# Mutating a minibinder against a Streptomyces aldolase

The starting design is a 79-residue minibinder that lays its second and third helices against a helical patch of its target, the bifunctional 4-hydroxy-2-oxoglutarate aldolase/2-dehydro-3-deoxy-phosphogluconate aldolase of an unclassified Streptomyces.

Target sequence: MHQTTSGQPDPIDTTGDVREALSAYRVLPVVVTDDPHIAQPLAEALLAGGLPLLEITLRTPHALQVLAALRDVPGVSVGAGSVLNAQEAEAAIATGARYLVTPGYSRAVNDTARQAGIPVIAGVATATEMMRALDDGHDLVKYFPAGAGGPSALKALAAPLRGLRFVPTGGITAQSAAQWLQLESVVAVGGSWMVTPQLLSERSFSTVTELARGAVALAAQSRTPGQPPVGAGSSR

Starting binder: SDEKEEAFQKALKKVKKLIKKLRKKGRGNLTRKDRKELRDARFELIEIFFSGGLPNNPKTKKQFSEMFREYMRLMRRRR

Here is the predicted structure of the unmutated complex.
Amino acid sequence: MHQTTSGQPDPIDTTGDVREALSAYRVLPVVVTDDPHIAQPLAEALLAGGLPLLEITLRTPHALQVLAALRDVPGVSVGAGSVLNAQEAEAAIATGARYLVTPGYSRAVNDTARQAGIPVIAGVATATEMMRALDDGHDLVKYFPAGAGGPSALKALAAPLRGLRFVPTGGITAQSAAQWLQLESVVAVGGSWMVTPQLLSERSFSTVTELARGAVALAAQSRTPGQPPVGAGSSR
Amino acid sequence: SDEKEEAFQKALKKVKKLIKKLRKKGRGNLTRKDRKELRDARFELIEIFFSGGLPNNPKTKKQFSEMFREYMRLMRRRR
Repeated sequence: MHQTTSGQPDPIDTTGDVREALSAYRVLPVVVTDDPHIAQPLAEALLAGGLPLLEITLRTPHALQVLAALRDVPGVSVGAGSVLNAQEAEAAIATGARYLVTPGYSRAVNDTARQAGIPVIAGVATATEMMRALDDGHDLVKYFPAGAGGPSALKALAAPLRGLRFVPTGGITAQSAAQWLQLESVVAVGGSWMVTPQLLSERSFSTVTELARGAVALAAQSRTPGQPPVGAGSSR
Repeated sequence: SDEKEEAFQKALKKVKKLIKKLRKKGRGNLTRKDRKELRDARFELIEIFFSGGLPNNPKTKKQFSEMFREYMRLMRRRR
């Protein structure tokens, strides 16, 4: 079904960019693994759970091989996370990353990606970095590490920063995700609770699917009554 | 330092030689074996570059980015 069916395109190709895709799915699995052999069953499990976007962090020696294997699975959009410099950006892009995610704000990474036509979800933690992102034309950033200040800190930081939306990441759990998703400025959350290293090493893909379905259901329930759906360009 | 750079230069030569060979062969004529050989050589180069402190060396940094651009030109669909 998801292999070569004409009805299951890459979600970024369908929506036009990663920002609209994140608005539609609202949960971004953040994956840490060194084993390329699990790439296909992992992708299939996430798709079965309703989460076609994922981020592979560049924190393991074989992370780029994992990314390459995921790039071959139909229906999935894979990004590279923990991208620290221009050369890592270049390697990830050459391997097939559809977007980059950085832990902090790096103009070197941003410029490399822009030249290659690849979007970046740049990491920010402070008002100064958020203002820099706005000045540079970003409208969606990663708030990282989210758990340090919690949703109240982000709400305070975001209040004066019109036009900026967030993907809080770091320390978010199944139990805490709703608090983040209820914030008007939050488009999606990044998290690993459905794709922990332990689940992956044990090859517990039915559990990955179950947790992904739970995340999708949680996201569907977290919209504030009377507000338009996030990603208004997709007519929800 | 010299040993790290020597390993990098050897791996870089291998990748560049493969890119040149495959460009002459033509992108439409690349076999599965050709693509795997280039992929493996490229991953070896990447591993050496990042494990050895070479990203802080201006020469090797420039060479790595030049290889990236050559690879992208090979793999880009023609117009």

On binder helix 2, F43 rests against target L64 and A68, F49 against target Q87, and F50 against target Q87 and E88. From helix 3, K61 and F64 also meet target Q87, while S65 hydrogen-bonds to target Q87 and E90. Further along, F68 covers target E90, I93 and A94, and Y71 touches that same alanine.

Structures and outcomes alike are computed, with each verdict resting on a score for the predicted interface rather than an experiment. Every mutation is in the binder, and each variant is made from and compared with the best design so far, called the template.

## F68W/Y71F

What happens when F68, lying on target E90, I93 and A94, grows to tryptophan while Y71, beside target A94, loses its hydroxyl?

The variant is a poorer predicted binder, and the starting design remains the template. No reliable placement on the target emerges. The larger ring may fit badly, but the two mutations cannot be judged separately here.

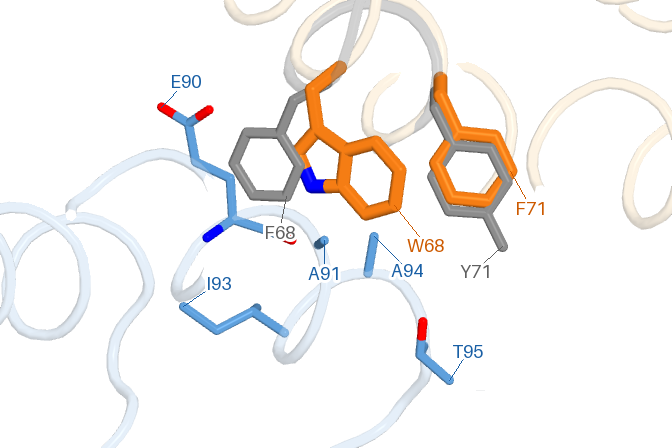
F68W/Y71F laid onto the template's pose, with old side chains gray, new ones orange, and target residues including E90, I93 and A94 blue. Each close-up shows one of several predicted models, with close polar atoms joined by dashes; some don't hold up in repeat predictions, and the text doesn't count them.

## E47L/T60A

Neither E47 in helix 2 nor T60 in helix 3 touches the target consistently, so what comes of making them leucine and alanine?

The modelled interface improves greatly, and this variant becomes the template. L47 settles against target Q65, while A60 makes no lasting contact. Binder R39 gains contact with target R71, and binder F68 leaves target A94. Leucine probably covers the hydrocarbon part of the glutamine better than a charged glutamate can, although T60A may also contribute.

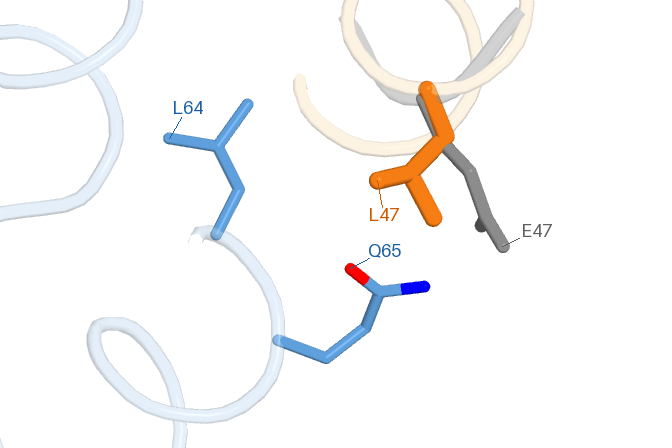
E47L near target L64 and Q65, with the old binder laid onto the new pose.

## R42W/F68K

How does the design fare with tryptophan for R42, which leans on target A94, and lysine for F68, which covers target E90 and I93?

The pair is strongly disfavored by the calculation, and the binder's position becomes uncertain. Lysine could in principle pair with the glutamate, but it is probably a poor cover for the isoleucine. The bulky tryptophan could also be responsible.

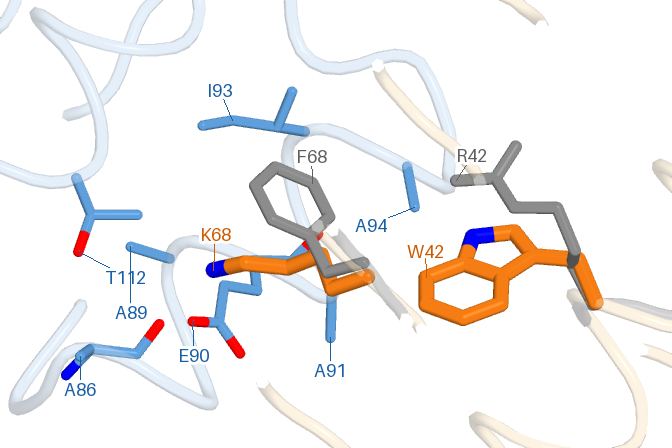
R42W/F68K laid onto the template's pose, near target E90, I93 and A94.

## Y71F

In this template Y71 has no persistent target contact, so what does removing its hydroxyl alone do?

The variant is inferior by the score, and tyrosine stays. F71 makes no steady contact either, so the contacts leave the loss unexplained.

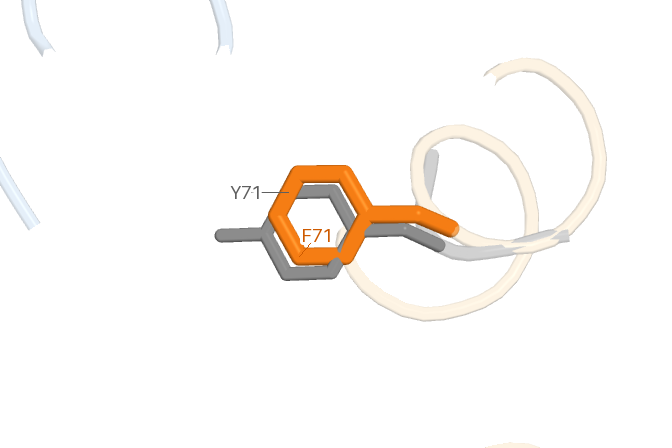
Y71F, with no target residue near enough to be drawn.

## F50L

F50 now spans target L64, Q87, E88 and A91. What follows when leucine takes its place?

The modelled interface deteriorates sharply, leaving no dependable pose. Leucine keeps the hydrophobic character, but it probably lacks the breadth to bridge two target helices as the ring does.

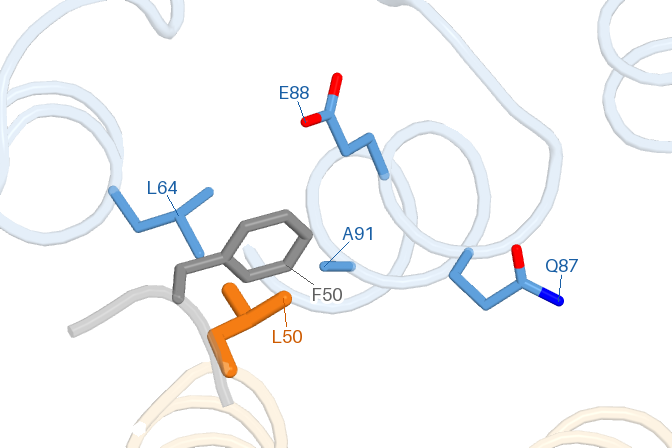
F50L among target L64, Q87, E88 and A91.

## S65A

What is the effect of alanine at S65, whose serine hydrogen-bonds to target Q87 and E90?

This is a much poorer predicted binder, and it cannot be placed with confidence. Since alanine removes only the hydroxyl, those hydrogen bonds likely help to hold helix 3 in register.

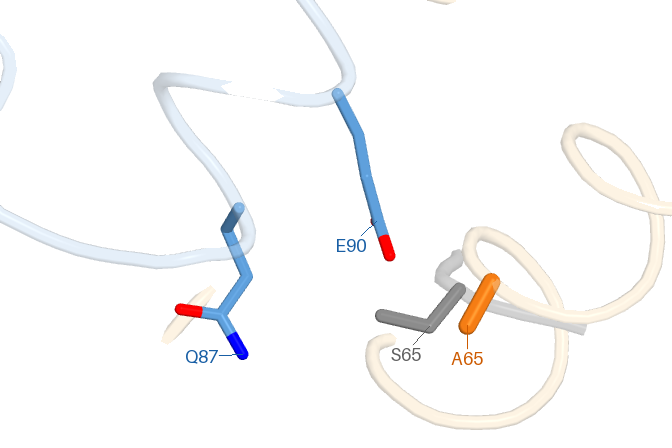
S65A beside target Q87 and E90.

## F43L/M75F

F43 lies across target L64, Q65, A68 and T95, whereas M75 has no regular partner on the target. What if they become leucine and phenylalanine?

The result is about level by the score, and the template is kept. L43 retains only target A68, and F75 finds no lasting contact. Position 43 seems to tolerate a smaller hydrophobic group, unless M75F offsets a loss indirectly.

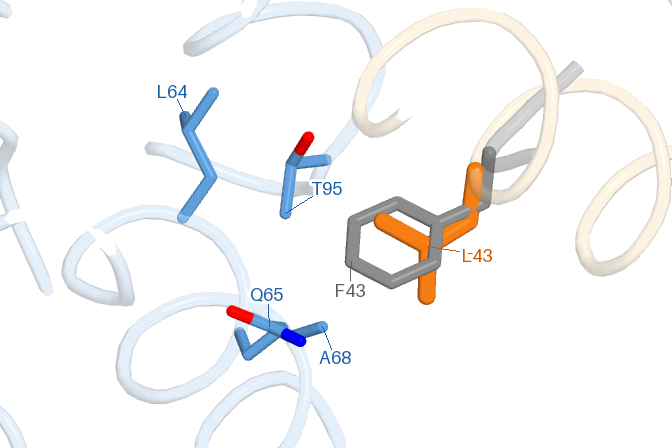
F43L with target L64, Q65, A68 and T95.

## F64I

How does isoleucine compare with F64, whose ring rests on target Q87?

It is far inferior by the score, and no clear binding arrangement is predicted. A flat ring may suit the glutamine better than a shorter side chain that branches close to the backbone.

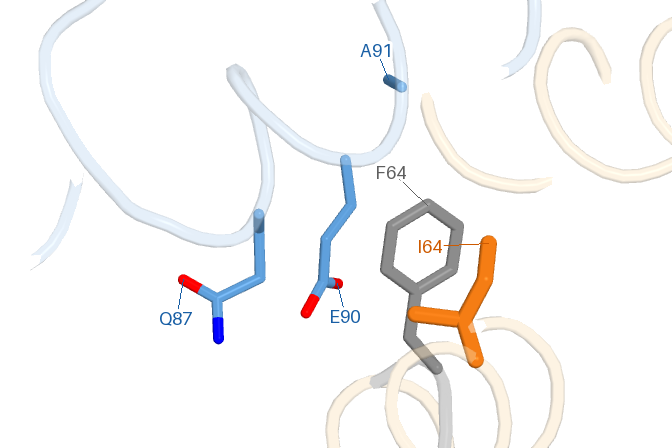
F64I near target Q87, E90 and A91.

## F49R

F49 meets target Q87 from helix 2. What does an arginine do there?

The modelled interface deteriorates severely, and the binder has no settled position. Arginine can hydrogen-bond to glutamine, but a flexible, charged chain is probably a poor substitute for a rigid packing surface.

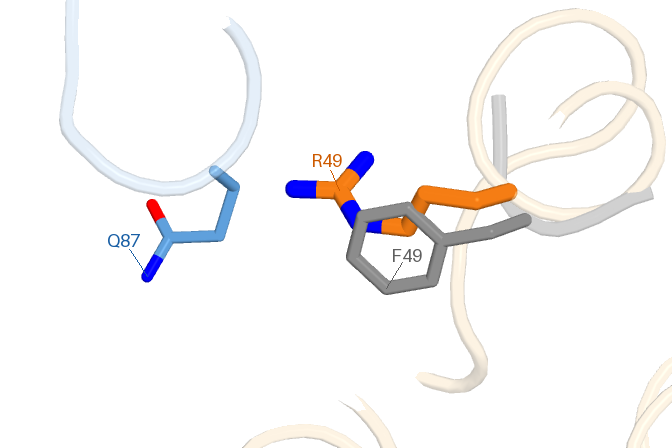
F49R next to target Q87.

## L47F

What results from enlarging L47, which touches target Q65, to phenylalanine?

The mutation is heavily disfavored by the calculation. F47 contacts target P61 and H62 instead of Q65. Binder R39 moves away from the like-charged target R71, and target A94 loses binder R42 while gaining binder F68 and Y71. The ring may be too large for the leucine's spot, disturbing the fit along both binder helices.

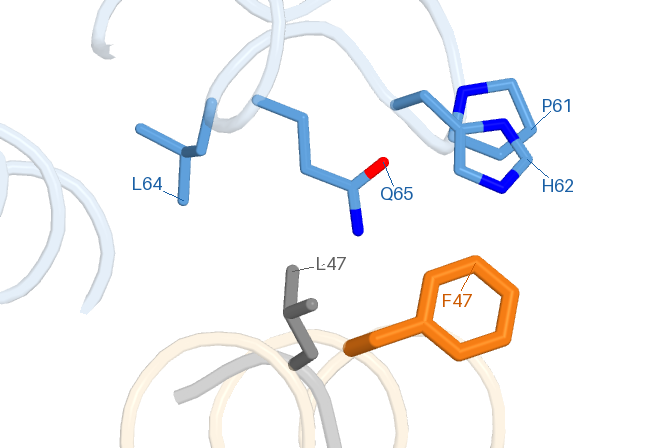
L47F with target P61, H62, L64 and Q65.

## F43L/L47M

What if F43, on target L64, Q65, A68 and T95, becomes leucine while L47, also on target Q65, becomes methionine?

The variant is a far poorer predicted binder, with no trustworthy pose. F43L makes little difference when paired with M75F, so suspicion falls on the flexible methionine, or on changing both partners of target Q65 at once.

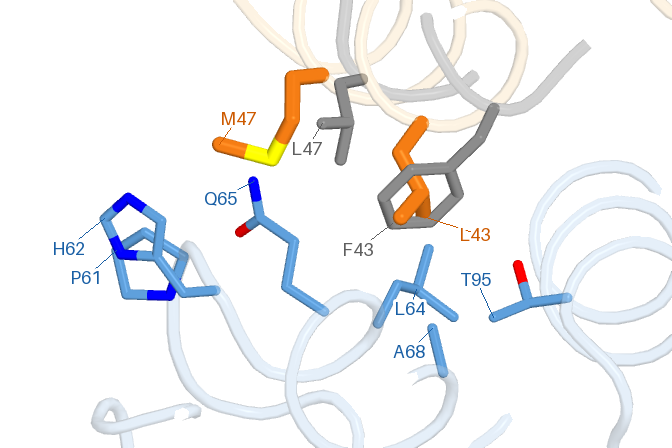
F43L/L47M near target L64, Q65, A68 and T95.

## F64W

How does the design respond when F64, against target Q87, takes the larger ring of tryptophan?

The modelled interface deteriorates greatly, and the binder's placement is unresolved. With isoleucine also disfavored, this site appears to need the size and shape of phenylalanine, beyond mere hydrophobic or aromatic character.

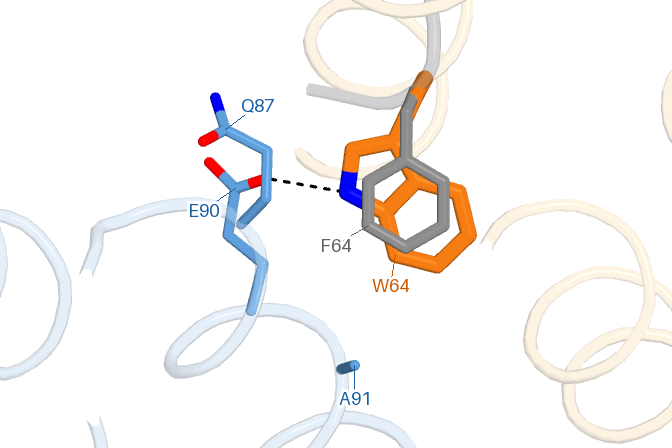
F64W beside target Q87, E90 and A91.

## I46E

I46 sits against target A91. What is the consequence of putting glutamate there?

The variant is markedly inferior by the score and yields no convincing pose. The likely cost is burying a negative charge against an alanine methyl group, which cannot replace the water a carboxylate gives up.

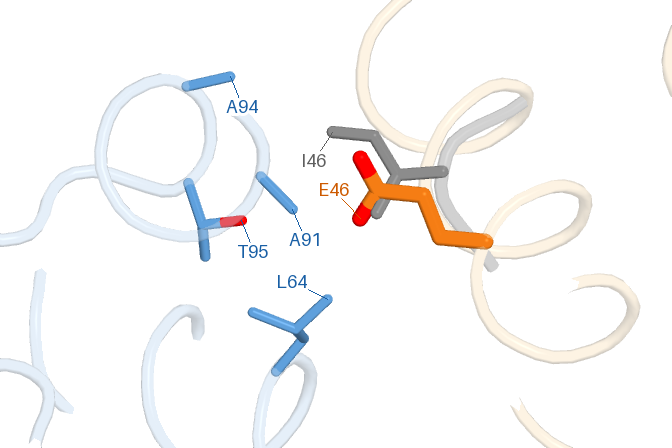
I46E among target L64, A91, A94 and T95.

## R32L/F49L

What happens with leucine at both R32, which has no stable target contact, and F49, which touches target Q87?

The calculation strongly disfavors the pair. Neither leucine holds a contact. Target Q87 also loses binder F64, which moves to target E90 and A91, and its hydrogen bond with binder S65. At target A94, binder I46 replaces binder R42. Losing the F49 ring plausibly loosens the cluster around the glutamine, in keeping with F49R, though R32L is not tested alone.

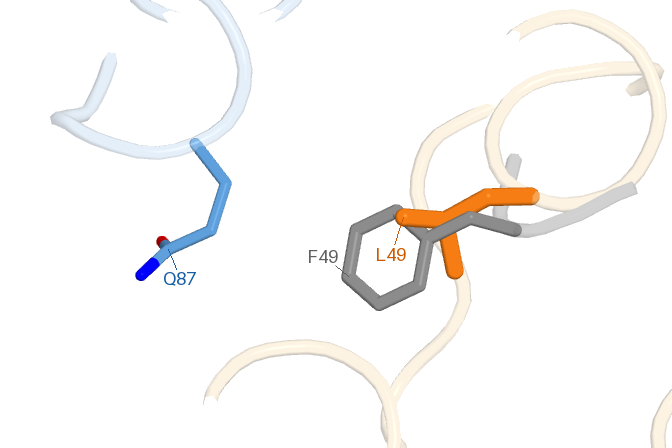
F49L next to target Q87.

## M72R

M72 in helix 3 reaches target A116. How does arginine fare in its place?

The variant is a better predicted binder and becomes the template. R72 keeps target A116, adds target Q115 and forms a salt bridge with target E90. Binder S65 loses its hydrogen bond to that glutamate, and binder F68 trades target I93 for A94. Arginine probably suits this edge because its long stem can pack while its tip reaches polar groups.

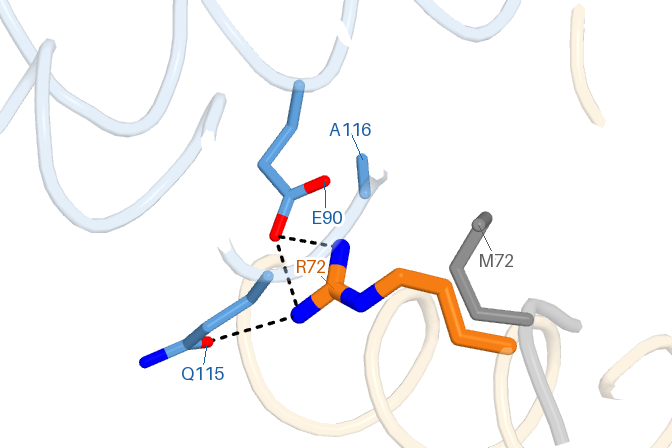
M72R with target E90, Q115 and A116.

## R42F

What does phenylalanine do at R42, where the arginine lies against target A94?

The modelled interface improves substantially, and R42F is carried into the template. F42 stays on target A94, but the pose shifts. Binder S65 regains its hydrogen bond to target E90, binder F68 adds target I93 and A116, and binder R72 gives up its salt bridge. A nonpolar ring likely covers the alanine better and lets helix 3 reseat. The earlier R42W/F68K result may therefore reflect the lysine or tryptophan's extra bulk.

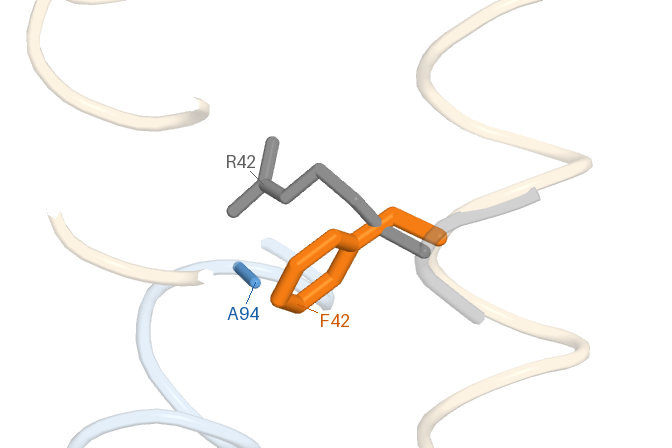
R42F beside target A94.

## K16Q/R77K

K16 in helix 1 and R77 in the binder's tail both lack steady target contacts. What changes when they become glutamine and lysine?

The modelled interface is essentially unchanged, and the template stands. Neither new residue engages the target consistently, as might be expected of mild substitutions outside the binding face.

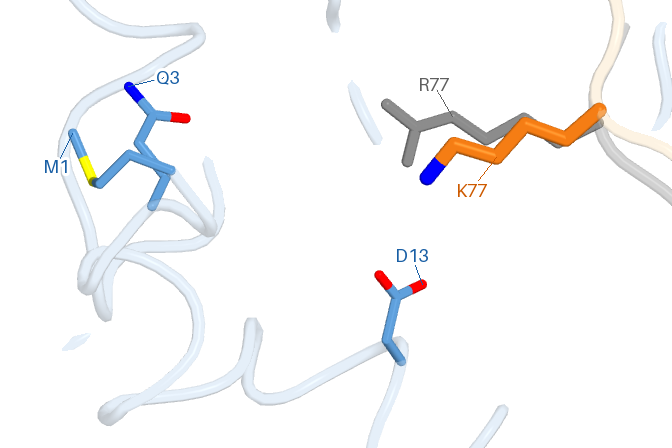
R77K with target M1, Q3 and D13.

## L47S/F50N

What comes of placing serine at L47, on target Q65, and asparagine at F50, on target Q87, E88 and A91?

The variant is a much poorer predicted binder and has no well-defined pose. Although most of these target residues are polar, short polar side chains probably cannot replace the packing surface removed. Either mutation, or both, could account for the drop.

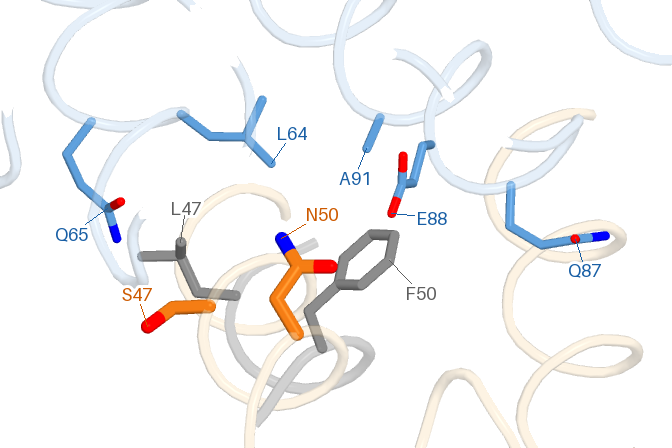
L47S/F50N near target Q65, Q87, E88 and A91.

## The design with R42F/E47L/T60A/M72R

The best design overall carries these four mutations. It is far superior to the start by the score, and its interface is predicted with confidence.

Final binder: SDEKEEAFQKALKKVKKLIKKLRKKGRGNLTRKDRKELRDAFFELILIFFSGGLPNNPKAKKQFSEMFREYRRLMRRRR

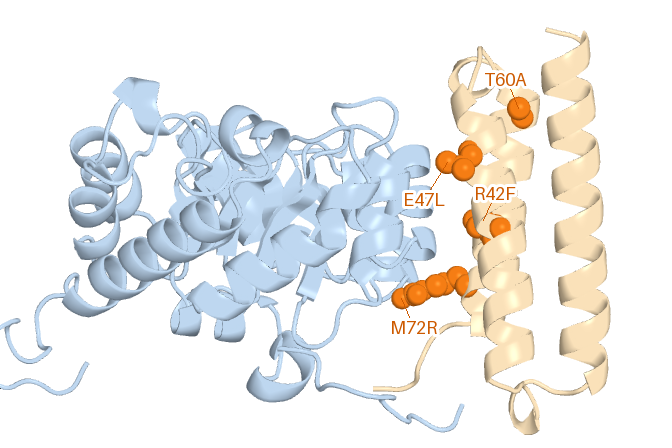
The final complex, with the target pale blue, the binder pale orange and side chains that differ from the start as orange spheres.

## What does this target want from a binder?

The predictions favor hydrophobic packing over the target's helices, even against polar side chains. The center is target Q87, surrounded by binder F49, F50, K61 and F64, with binder S65 hydrogen-bonding to it and to target E90. Every variant that replaces one of those phenylalanines or the serine is strongly disfavored.

Around this center, the calculation prefers phenylalanine at binder positions 42 and 68 over target A94, isoleucine at 46 against target A91, and leucine at 47, introduced together with T60A, against target Q65. Binder position 43 appears to accept phenylalanine or leucine, depending on its neighbors, and tyrosine is preferred to phenylalanine at 71 for unclear reasons.

Charge is accommodated at the edges. Binder R39 forms a salt bridge with target D72 despite lying near target R71. Binder R72 ends up against target I93, A116 and I118 and hydrogen-bonds to the backbone of that alanine, so its value need not depend on a salt bridge.

The predictions argue against putting charges into the packed face, as at binder positions 46 and 49, shrinking the rings around target Q87, removing the hydroxyl of binder S65, or enlarging binder L47 and F64.